A glutamate on a helix of the target, a VWFA domain-containing protein, meets the nanobody in two ways at once: leucines rest against it, and the backbone of the CDR2 loop hydrogen-bonds to it. Farther along the helix come small glycines and alanines, and nearby lies a strand with backbone available for pairing.

Target sequence: MDLLVVVDGVTDYGAWRKVFDEDEGERAKFADSMEAGPLDNDKVAIVAYGVDMEAMGAFMGTPEFAERTSSIQTGVNLYNLEALSQ

Starting nanobody: QVQLVESGGGMVQPGGSLRLSCAASGFTYDVLAMSWVRRAPGKGPEWVSDILIRSGETYYADSVKGRFTISRDNAKNTLYLQMNSLKPEDTALYYCVKNFIVDSSFAQSWGQGTQVTVSS

Folding the sequences together gives this model.
């Protein structure tokens, strides 16, 4: 599944990006690729391809993930990406 | 509303075994994974094991790998944790956790926990 993930409450993108980069090995277990960039209003956009939704949900549900992320973000919103058909 | 009810905890000696159960009432198909999380005295919560709901894949923390087995009975909507070769460091309150999506957001539900005590 391909996703757009919008991360809320990212008041320090540099701190957020450090944690994101440190987790690359874990993300590779459930996604083919992820690219991230800052948005306006303290948000980050992540474009994620080839996501195993169940594995991602399990990873994001760990108390260790909460510990690493609770000071650098406040939430995530998940949307399907679907190519426009021609 | 989903309720999670754990059971099967108790006191055992080192090397003993226990089987924890978690009954899930109101189960829905929006569930991504079920997990066991434990909280030892004076410590923060620690992830123990997952089972992915559709794929059935299982994962374990290094500290329990080879000793614990997570499983699920789909017909009974019940999650299990078989704990073998128990050690004093396994003493903790064990929680059943549901990981799911609601309104495009990630969400969790936790049970009340069941106590496991391993001491001689």
């Amino acid at each position: 599944m391909d996703l757009l993930v919008v991360v809320d409450g990212v008041t320090d993108y540099g701190a957020w990006r450090k944690v994101f980069d440190e987790d690359e090995g874990e993300r590779a277990k459930f996604a083919d690729s992820m690219e991230a960039g800052p948005l306006d209003n303290d948000k980050v956009a992540i474009v994620a391809y080839g996501v195993d939704m169940e594995a991602m949900g399990a990873f994001m549900g760990t108390p260790e993930f909460a510990e690493r992320t609770s000071s650098i973000q406040t939430g995530v919103n998940l949307y399907n990406l679907e190519a426009l058909s021609q | 509303q989903v309720q999670l009810v754990e059971s099967g905890g108790g006191m055992v000696q080192p090397g003993g075994s226990l089987r924890l159960s978690c009954a899930a009432s109101g189960f829905t198909y929006d569930v991504l994974a079920m997990s066991w999380v434990r909280r030892a005295p004076g410590k923060g919560p620690e992830w123990v094991s997952d089972i992915l709901i559709r794929s059935g894949e299982t994962y374990y923390a290094d500290s329990v790998k080879g000793r614990f087995t997570i499983s699920r009975d789909n017909a009974k909507n019940t999650l299990y944790l078989q704990m073998n070769s128990l050690k004093p460091e396994d003493t903790a309150l064990y929680y059943c956790v549901k990981n799911f999506i609601v309104d495009s957001s990630f969400a969790q539900s936790w049970g009340q926990g069941t106590q496991v005590t391993v001491s001689s």

Every structure and binding effect described here is computed rather than measured. Numbering runs sequentially along each chain and follows no antibody scheme.

That glutamate is the target's Glu54, and the leucines are the binder's Leu32 and Leu52. From CDR3, Phe106 lies over target Gly57, Met60 and Gly61, while Ser104 pairs backbones with target Leu78. Framework residues Val37, Pro45 and Trp47 gather around target Pro63. Each variant is built on the current lead and compared with it, beginning with this starting design.

## R54H

The R54H variant's predicted grip on the target is about as tight as before. In CDR2, Arg54 rests against target Glu54 and hydrogen-bonds to it through its backbone, and histidine does both as well. This suggests that arginine's positive charge adds little here, despite the acidic neighbor. The starting design remains the current lead.

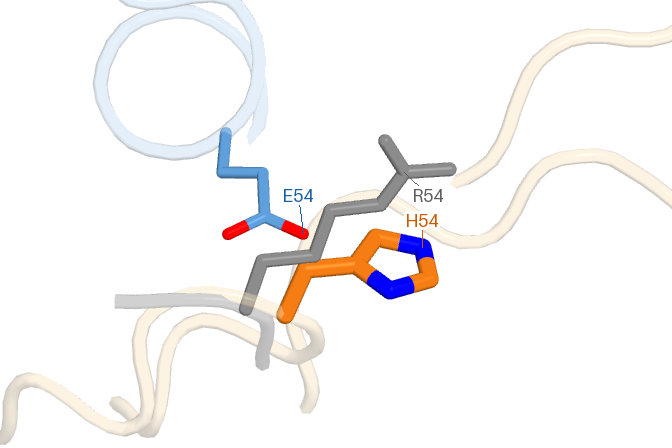
R54H beside target Glu54, with the old side chain in gray, the new one in orange and the target residue in blue. The close-ups each come from a single predicted structure, whose polar contacts are dashed; the text goes by what most predictions agree on, which may be fewer bonds.

## R54N/N99Y

The binding outlook for R54N/N99Y is likely negative. Asn54 adds a hydrogen bond to target Glu54. In CDR3, Asn99 only grazes target Gly57 and Gly61, whereas Tyr99 presses on Ala58 and Gly61 and hydrogen-bonds to the Gly61 backbone.

Other contacts shift too. Binder Phe106 trades target Gly61 for Met56 and Leu78, Ile101 loses target Leu78, and Gln108 loses its hydrogen bond to target Gly61. The tyrosine may be displacing its neighbors, though the pair doesn't isolate it. Neither mutation is kept.

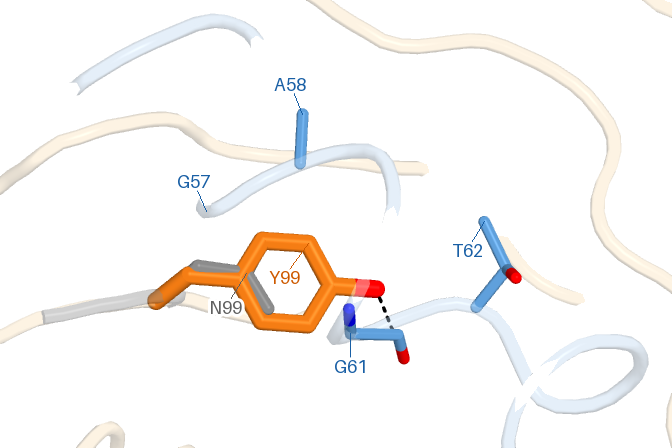
N99Y with target Gly57, Ala58, Gly61 and Thr62.

## F106R

In the F106R variant, predicted recognition of the target is far poorer than in the current lead. Phe106 covers target Gly57, Met60 and Gly61, and with arginine there the complex can't be modelled reliably. Glycines leave a helix surface open to a flat, nonpolar ring, and a flexible, charged side chain is probably a poor substitute.

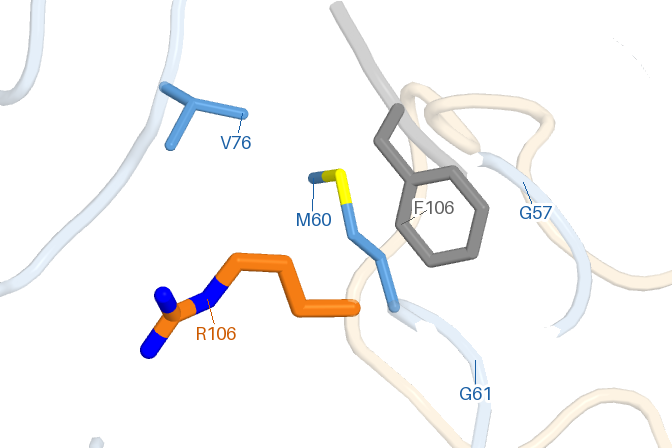
F106R laid onto the earlier design's pose, with target Gly57, Met60, Gly61 and Val76.

## L32N/R54S

As for L32N/R54S, the nanobody is predicted to bind far worse, and no dependable bound structure emerges. In the current lead, CDR1's Leu32 sits against target Met53 and Glu54, and Arg54 also meets Glu54. Since position 54 has already accepted histidine, the likelier problem is a polar asparagine facing the greasy methionine.

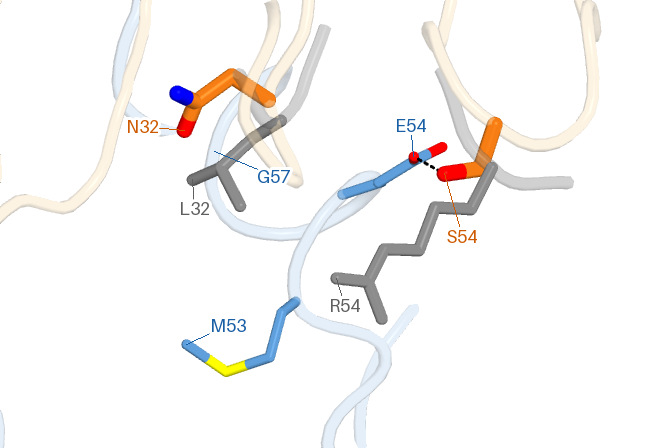
L32N/R54S with target Met53, Glu54 and Gly57.

## Y29F

Y29F is likely a wash. Neither tyrosine nor phenylalanine makes lasting contact with the target from this CDR1 position, which may be why the hydroxyl is dispensable. The backbone of binder Ile53 picks up a hydrogen bond to target Glu54 with no evident benefit, and the current lead stays.

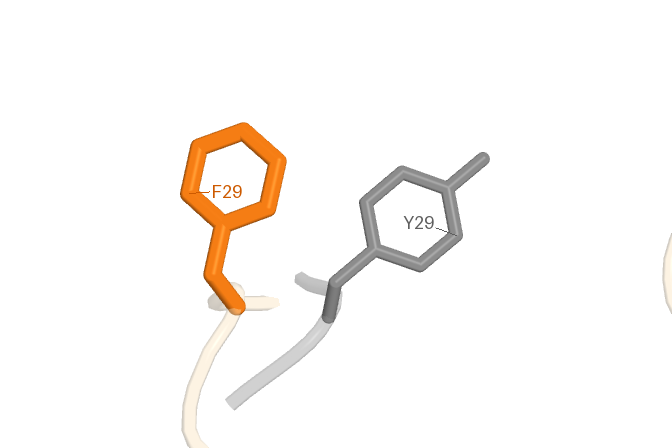
Y29F, with no target residue close enough to be drawn.

## I101L/Q108F

Carrying I101L/Q108F, the modelled complex appears far less stable than the current lead, and its geometry is uncertain. Both positions are in CDR3, where Ile101 leans on target Leu78 and Gln108 hydrogen-bonds to the backbone of target Gly61. Phenylalanine's side chain can't make that bond, and leucine branches differently from isoleucine. Either change could be responsible.

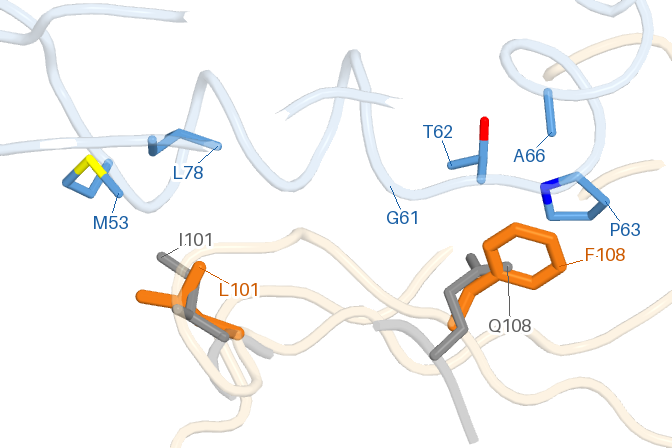
I101L/Q108F with target Met53, Gly61, Thr62, Pro63, Ala66 and Leu78.

## D30N/F100E

The D30N/F100E variant's grip is predicted to be tighter than before, making it the current lead. Neither CDR1 position 30 nor CDR3 position 100 holds a steady contact with the target, before or after.

The gains appear elsewhere. Binder Ile53 forms a backbone hydrogen bond to target Glu54, Ser104 settles against target Tyr79, and Phe106 pairs backbones with target Val76. The loops may be sitting a little differently, but neither mutation can take the credit alone.

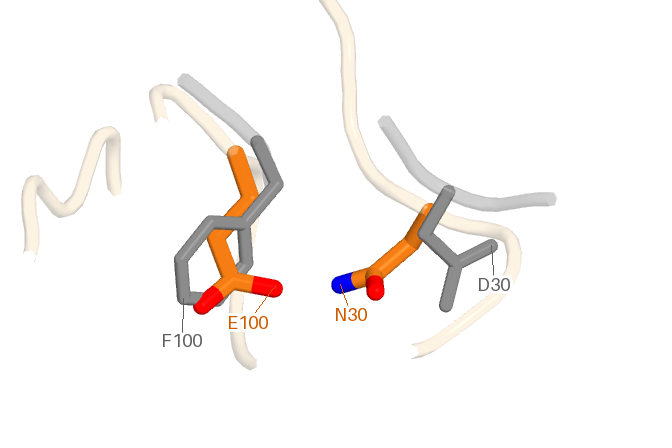
D30N/F100E, with no target residue near enough to show.

## L32H/R54Y

For L32H/R54Y, the computed binding outlook is strongly negative, with no trustworthy placement on the target. In the current lead, Leu32 touches target Met53 and Gly57, while Arg54 still meets target Glu54. Histidine's polar ring may suit the nonpolar patch poorly, although the bulky tyrosine could contribute.

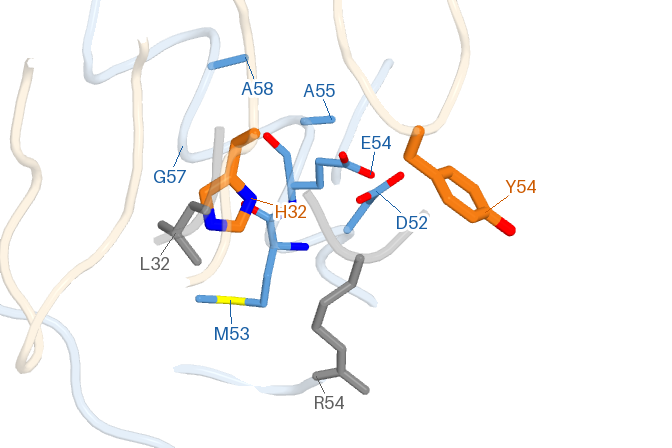
L32H/R54Y with target Asp52, Met53, Glu54, Ala55, Gly57 and Ala58.

## I53L

With I53L, modelled recognition of the target is far poorer than in the current lead. This CDR2 residue hydrogen-bonds to target Glu54 through its backbone, and leucine keeps that bond, so the contacts don't explain the drop. One possibility is that isoleucine, which branches close to the backbone, helps shape the loop.

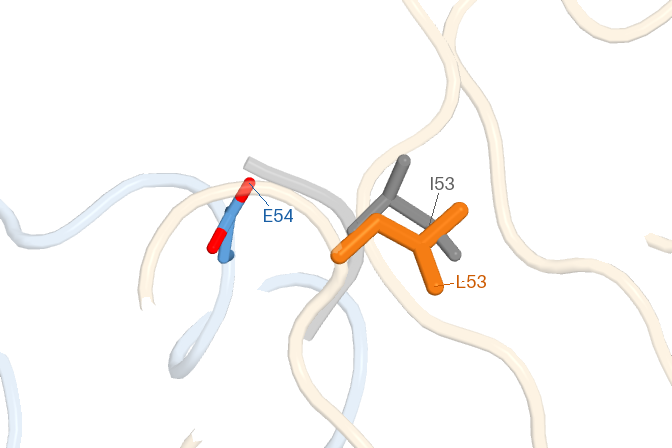
I53L beside target Glu54.

## R54K/F106Q

As for R54K/F106Q, the nanobody is expected to end up binding far worse, and its position on the target is unresolved. Lysine preserves the positive charge beside target Glu54, a mild change. Glutamine replaces the ring over target Gly57, Met60 and Gly61 with a polar amide, and given F106R, it is the stronger suspect.

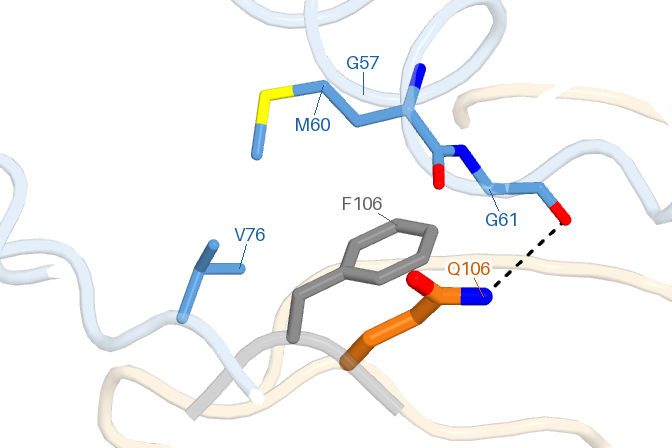
F106Q with target Gly57, Met60, Gly61 and Val76.

## N99D/S104E

N99D/S104E is likely a major setback, and it yields no convincing model of the complex. In the current lead, Asn99 brushes target Gly57 and Gly61, while Ser104 pairs with target Leu78 and rests on Tyr79. Both mutations bring negative charge toward an already acidic target, and glutamate may also be too long to fit beside the strand.

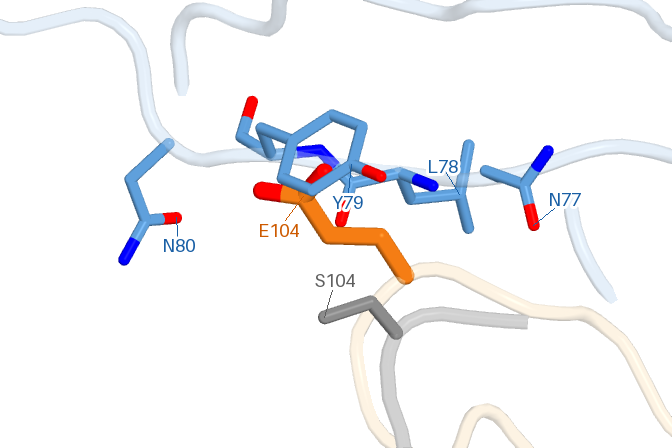
S104E laid onto the earlier design's pose, with target Asn77, Leu78, Tyr79 and Asn80.

## R54G/I101T

Carrying R54G/I101T, the predicted complex appears about as stable as the current lead. Gly54 gives up the packing against target Glu54 but retains the backbone hydrogen bond, again suggesting that the backbone matters most at this position. Thr101 only skims target Met53 and Leu78, where isoleucine sits firmly on Leu78, and binder Phe106 gains packing against target Val76. The pair is not carried forward.

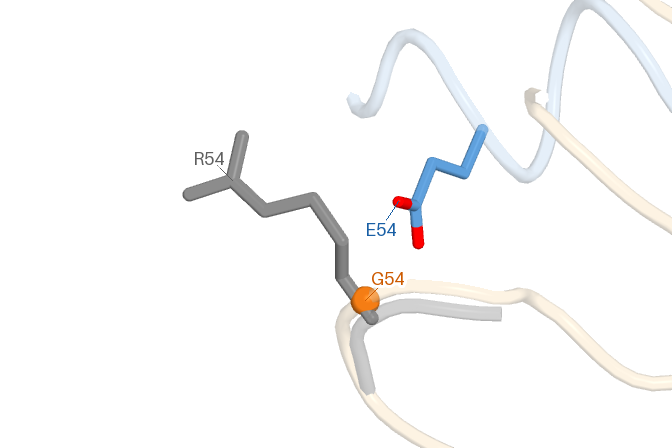
R54G beside target Glu54.

## L32K/E57Y

The L32K/E57Y variant's computed grip is far looser than before, with no reliable bound arrangement. Replacing CDR2's Glu57 removes a negative charge close to target Asp52, which in principle should relieve repulsion. But Lys32 puts a charge where leucine meets target Met53 and Gly57, and that may overwhelm any benefit.

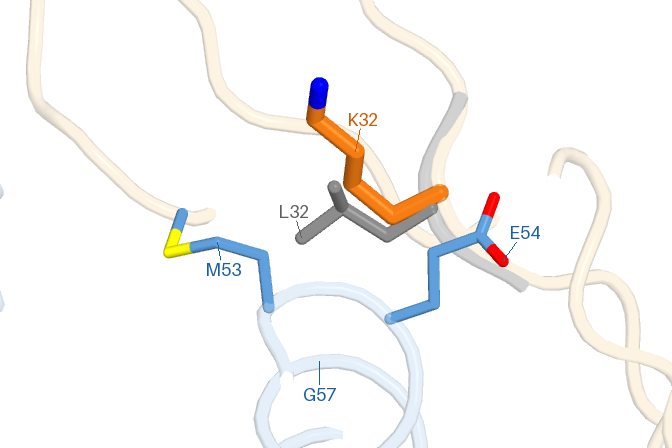
L32K laid onto the earlier design's pose, with target Met53, Glu54 and Gly57.

## S105R

The predicted binding outlook for S105R is positive, and this variant becomes the current lead. In CDR3, Ser105 hydrogen-bonds to target Asn77. Arginine does so too, and also forms a salt bridge with target Asp8, hydrogen-bonds to the backbone of Thr74 and lies against Gly75. Its length and charge seem to let it engage partners beyond serine's reach.

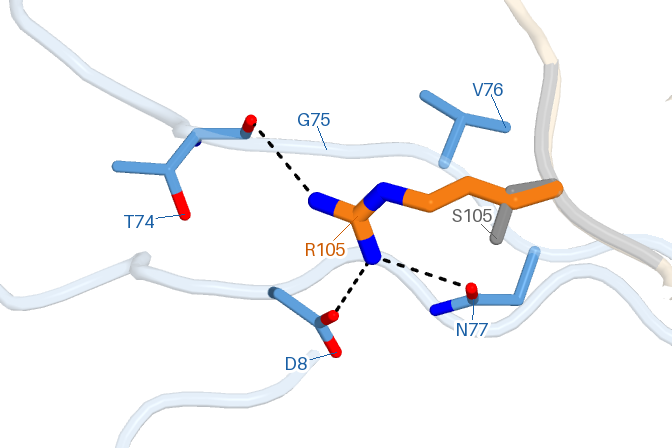
S105R with target Asp8, Thr74, Gly75, Val76 and Asn77.

## L32Y/S55H

In the L32Y/S55H variant, recognition is expected to be far poorer than in the current lead, and the nanobody can't be placed with confidence. Tyrosine may be too large for Leu32's spot against target Met53 and Gly57. Histidine could also disturb CDR2, where little Ser55 offers its backbone to target Glu54.

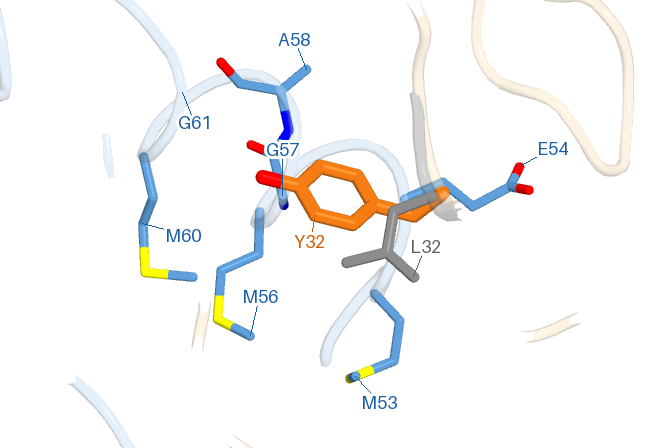
L32Y laid onto the earlier design's pose, with target residues including Met53, Glu54 and Gly57.

## V31D/E100F

With V31D/E100F, the nanobody is predicted to bind better, and the variant takes over as the current lead. CDR1 position 31 only grazes target Glu54, as either valine or aspartate. Position 100 returns to phenylalanine, still without a steady contact, and binder Ile53 loses its backbone hydrogen bond to target Glu54.

These contacts don't account for the gain. The result does show that a favorable prediction doesn't require Glu100.

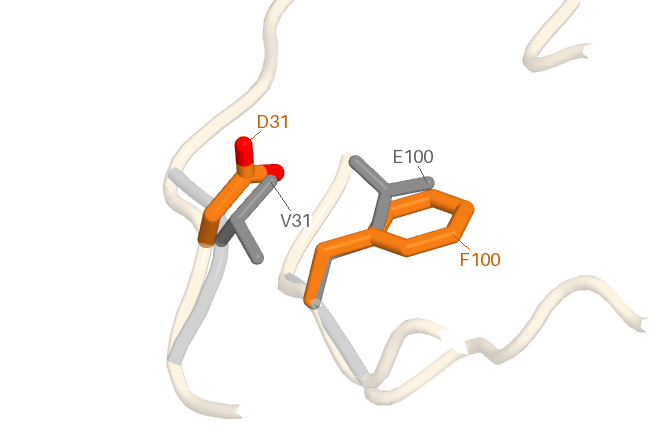
V31D/E100F, with no target residue close enough to be drawn.

## D31F/S104L

D31F/S104L is likely a large step backward, leaving the bound structure uncertain. Asp31 hardly meets target Glu54, whereas Ser104 sits close against target Leu78 and Tyr79. As with S104E, a larger side chain may obstruct backbone pairing with the strand, but in both variants a second mutation clouds the cause.

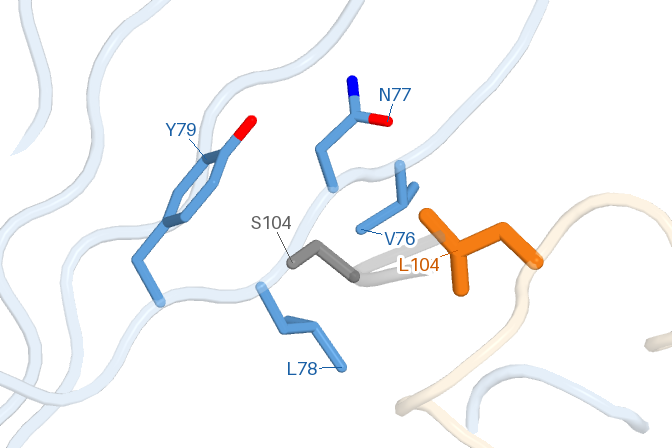
S104L laid onto the earlier design's pose, with target Val76, Asn77, Leu78 and Tyr79.

## L52V/F106M

Carrying L52V/F106M, the complex is computed to be far less stable than the current lead, and no clear binding mode emerges. Valine shortens the CDR2 side chain that rests on target Glu54 and Ala55. Methionine keeps position 106 nonpolar but has no flat ring to lay over target Gly57, Met60 and Gly61. Shape therefore seems to matter at one or both positions.

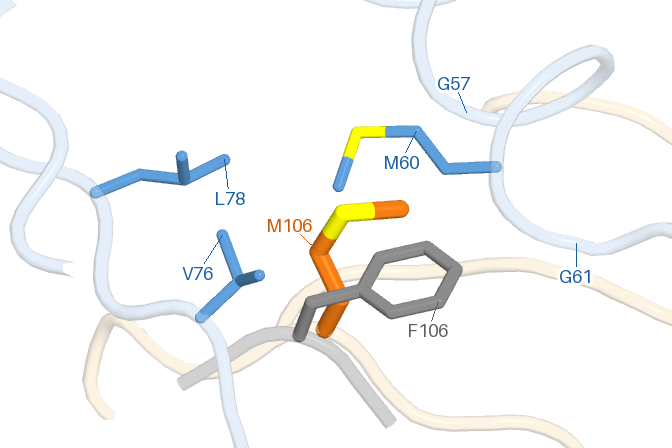
F106M with target Gly57, Met60, Gly61, Val76 and Leu78.

## L32F/A33S

The L32F/A33S variant's predicted grip is far looser than before, with no dependable model of the interface. In the current lead, Leu32 fits against target Met53, Glu54 and Gly57, and Ala33 against target Ala58. Phenylalanine adds bulk and serine adds a hydroxyl, and either could spoil CDR1's close fit to the helix.

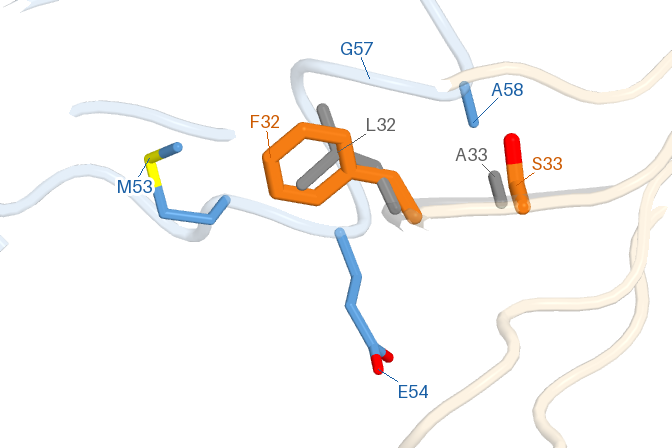
L32F/A33S with target Met53, Glu54, Gly57 and Ala58.

## What this target wants

The best design overall carries D30N/V31D/S105R, with position 100 back at its original phenylalanine. It is predicted to bind far better than the start, through a confidently modelled interface.

Final nanobody: QVQLVESGGGMVQPGGSLRLSCAASGFTYNDLAMSWVRRAPGKGPEWVSDILIRSGETYYADSVKGRFTISRDNAKNTLYLQMNSLKPEDTALYYCVKNFIVDSRFAQSWGQGTQVTVSS

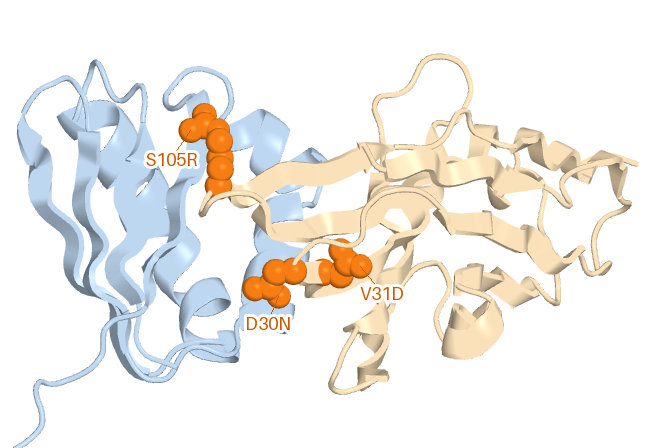
The whole final complex, with the target in pale blue, the binder in pale orange and the side chains that differ from the start as orange spheres.

Along the target's helix, the predictions favor nonpolar side chains of particular shapes: a flat phenylalanine at binder position 106 over target Gly57, Met60 and Gly61, and a leucine at 32 against target Met53. Every variant replacing either fares far worse, though only F106R isolates the effect. Binder Ala33, Leu52 and Gln108 extend this surface, as do the untested framework contacts around target Pro63.

At target Glu54, the models favor a CDR2 that presents its backbone for hydrogen bonding. Binder position 54 can do without arginine, but Ile53 is best left alone. Along the target's strand, they favor backbone pairing from positions 104 and 106, probably a small residue at 104, and a long, positive arginine at 105 that reaches target Asp8. Binder Asn30 and Asp31 are worth keeping, although their individual roles are unclear.

The predictions argue against charge, polarity or aromatic bulk at binder position 32, against losing the ring at 106 and against enlarging 104. They also counsel caution with changes that look safe: an isoleucine-to-leucine swap can be costly, and new contacts may come at the expense of existing ones.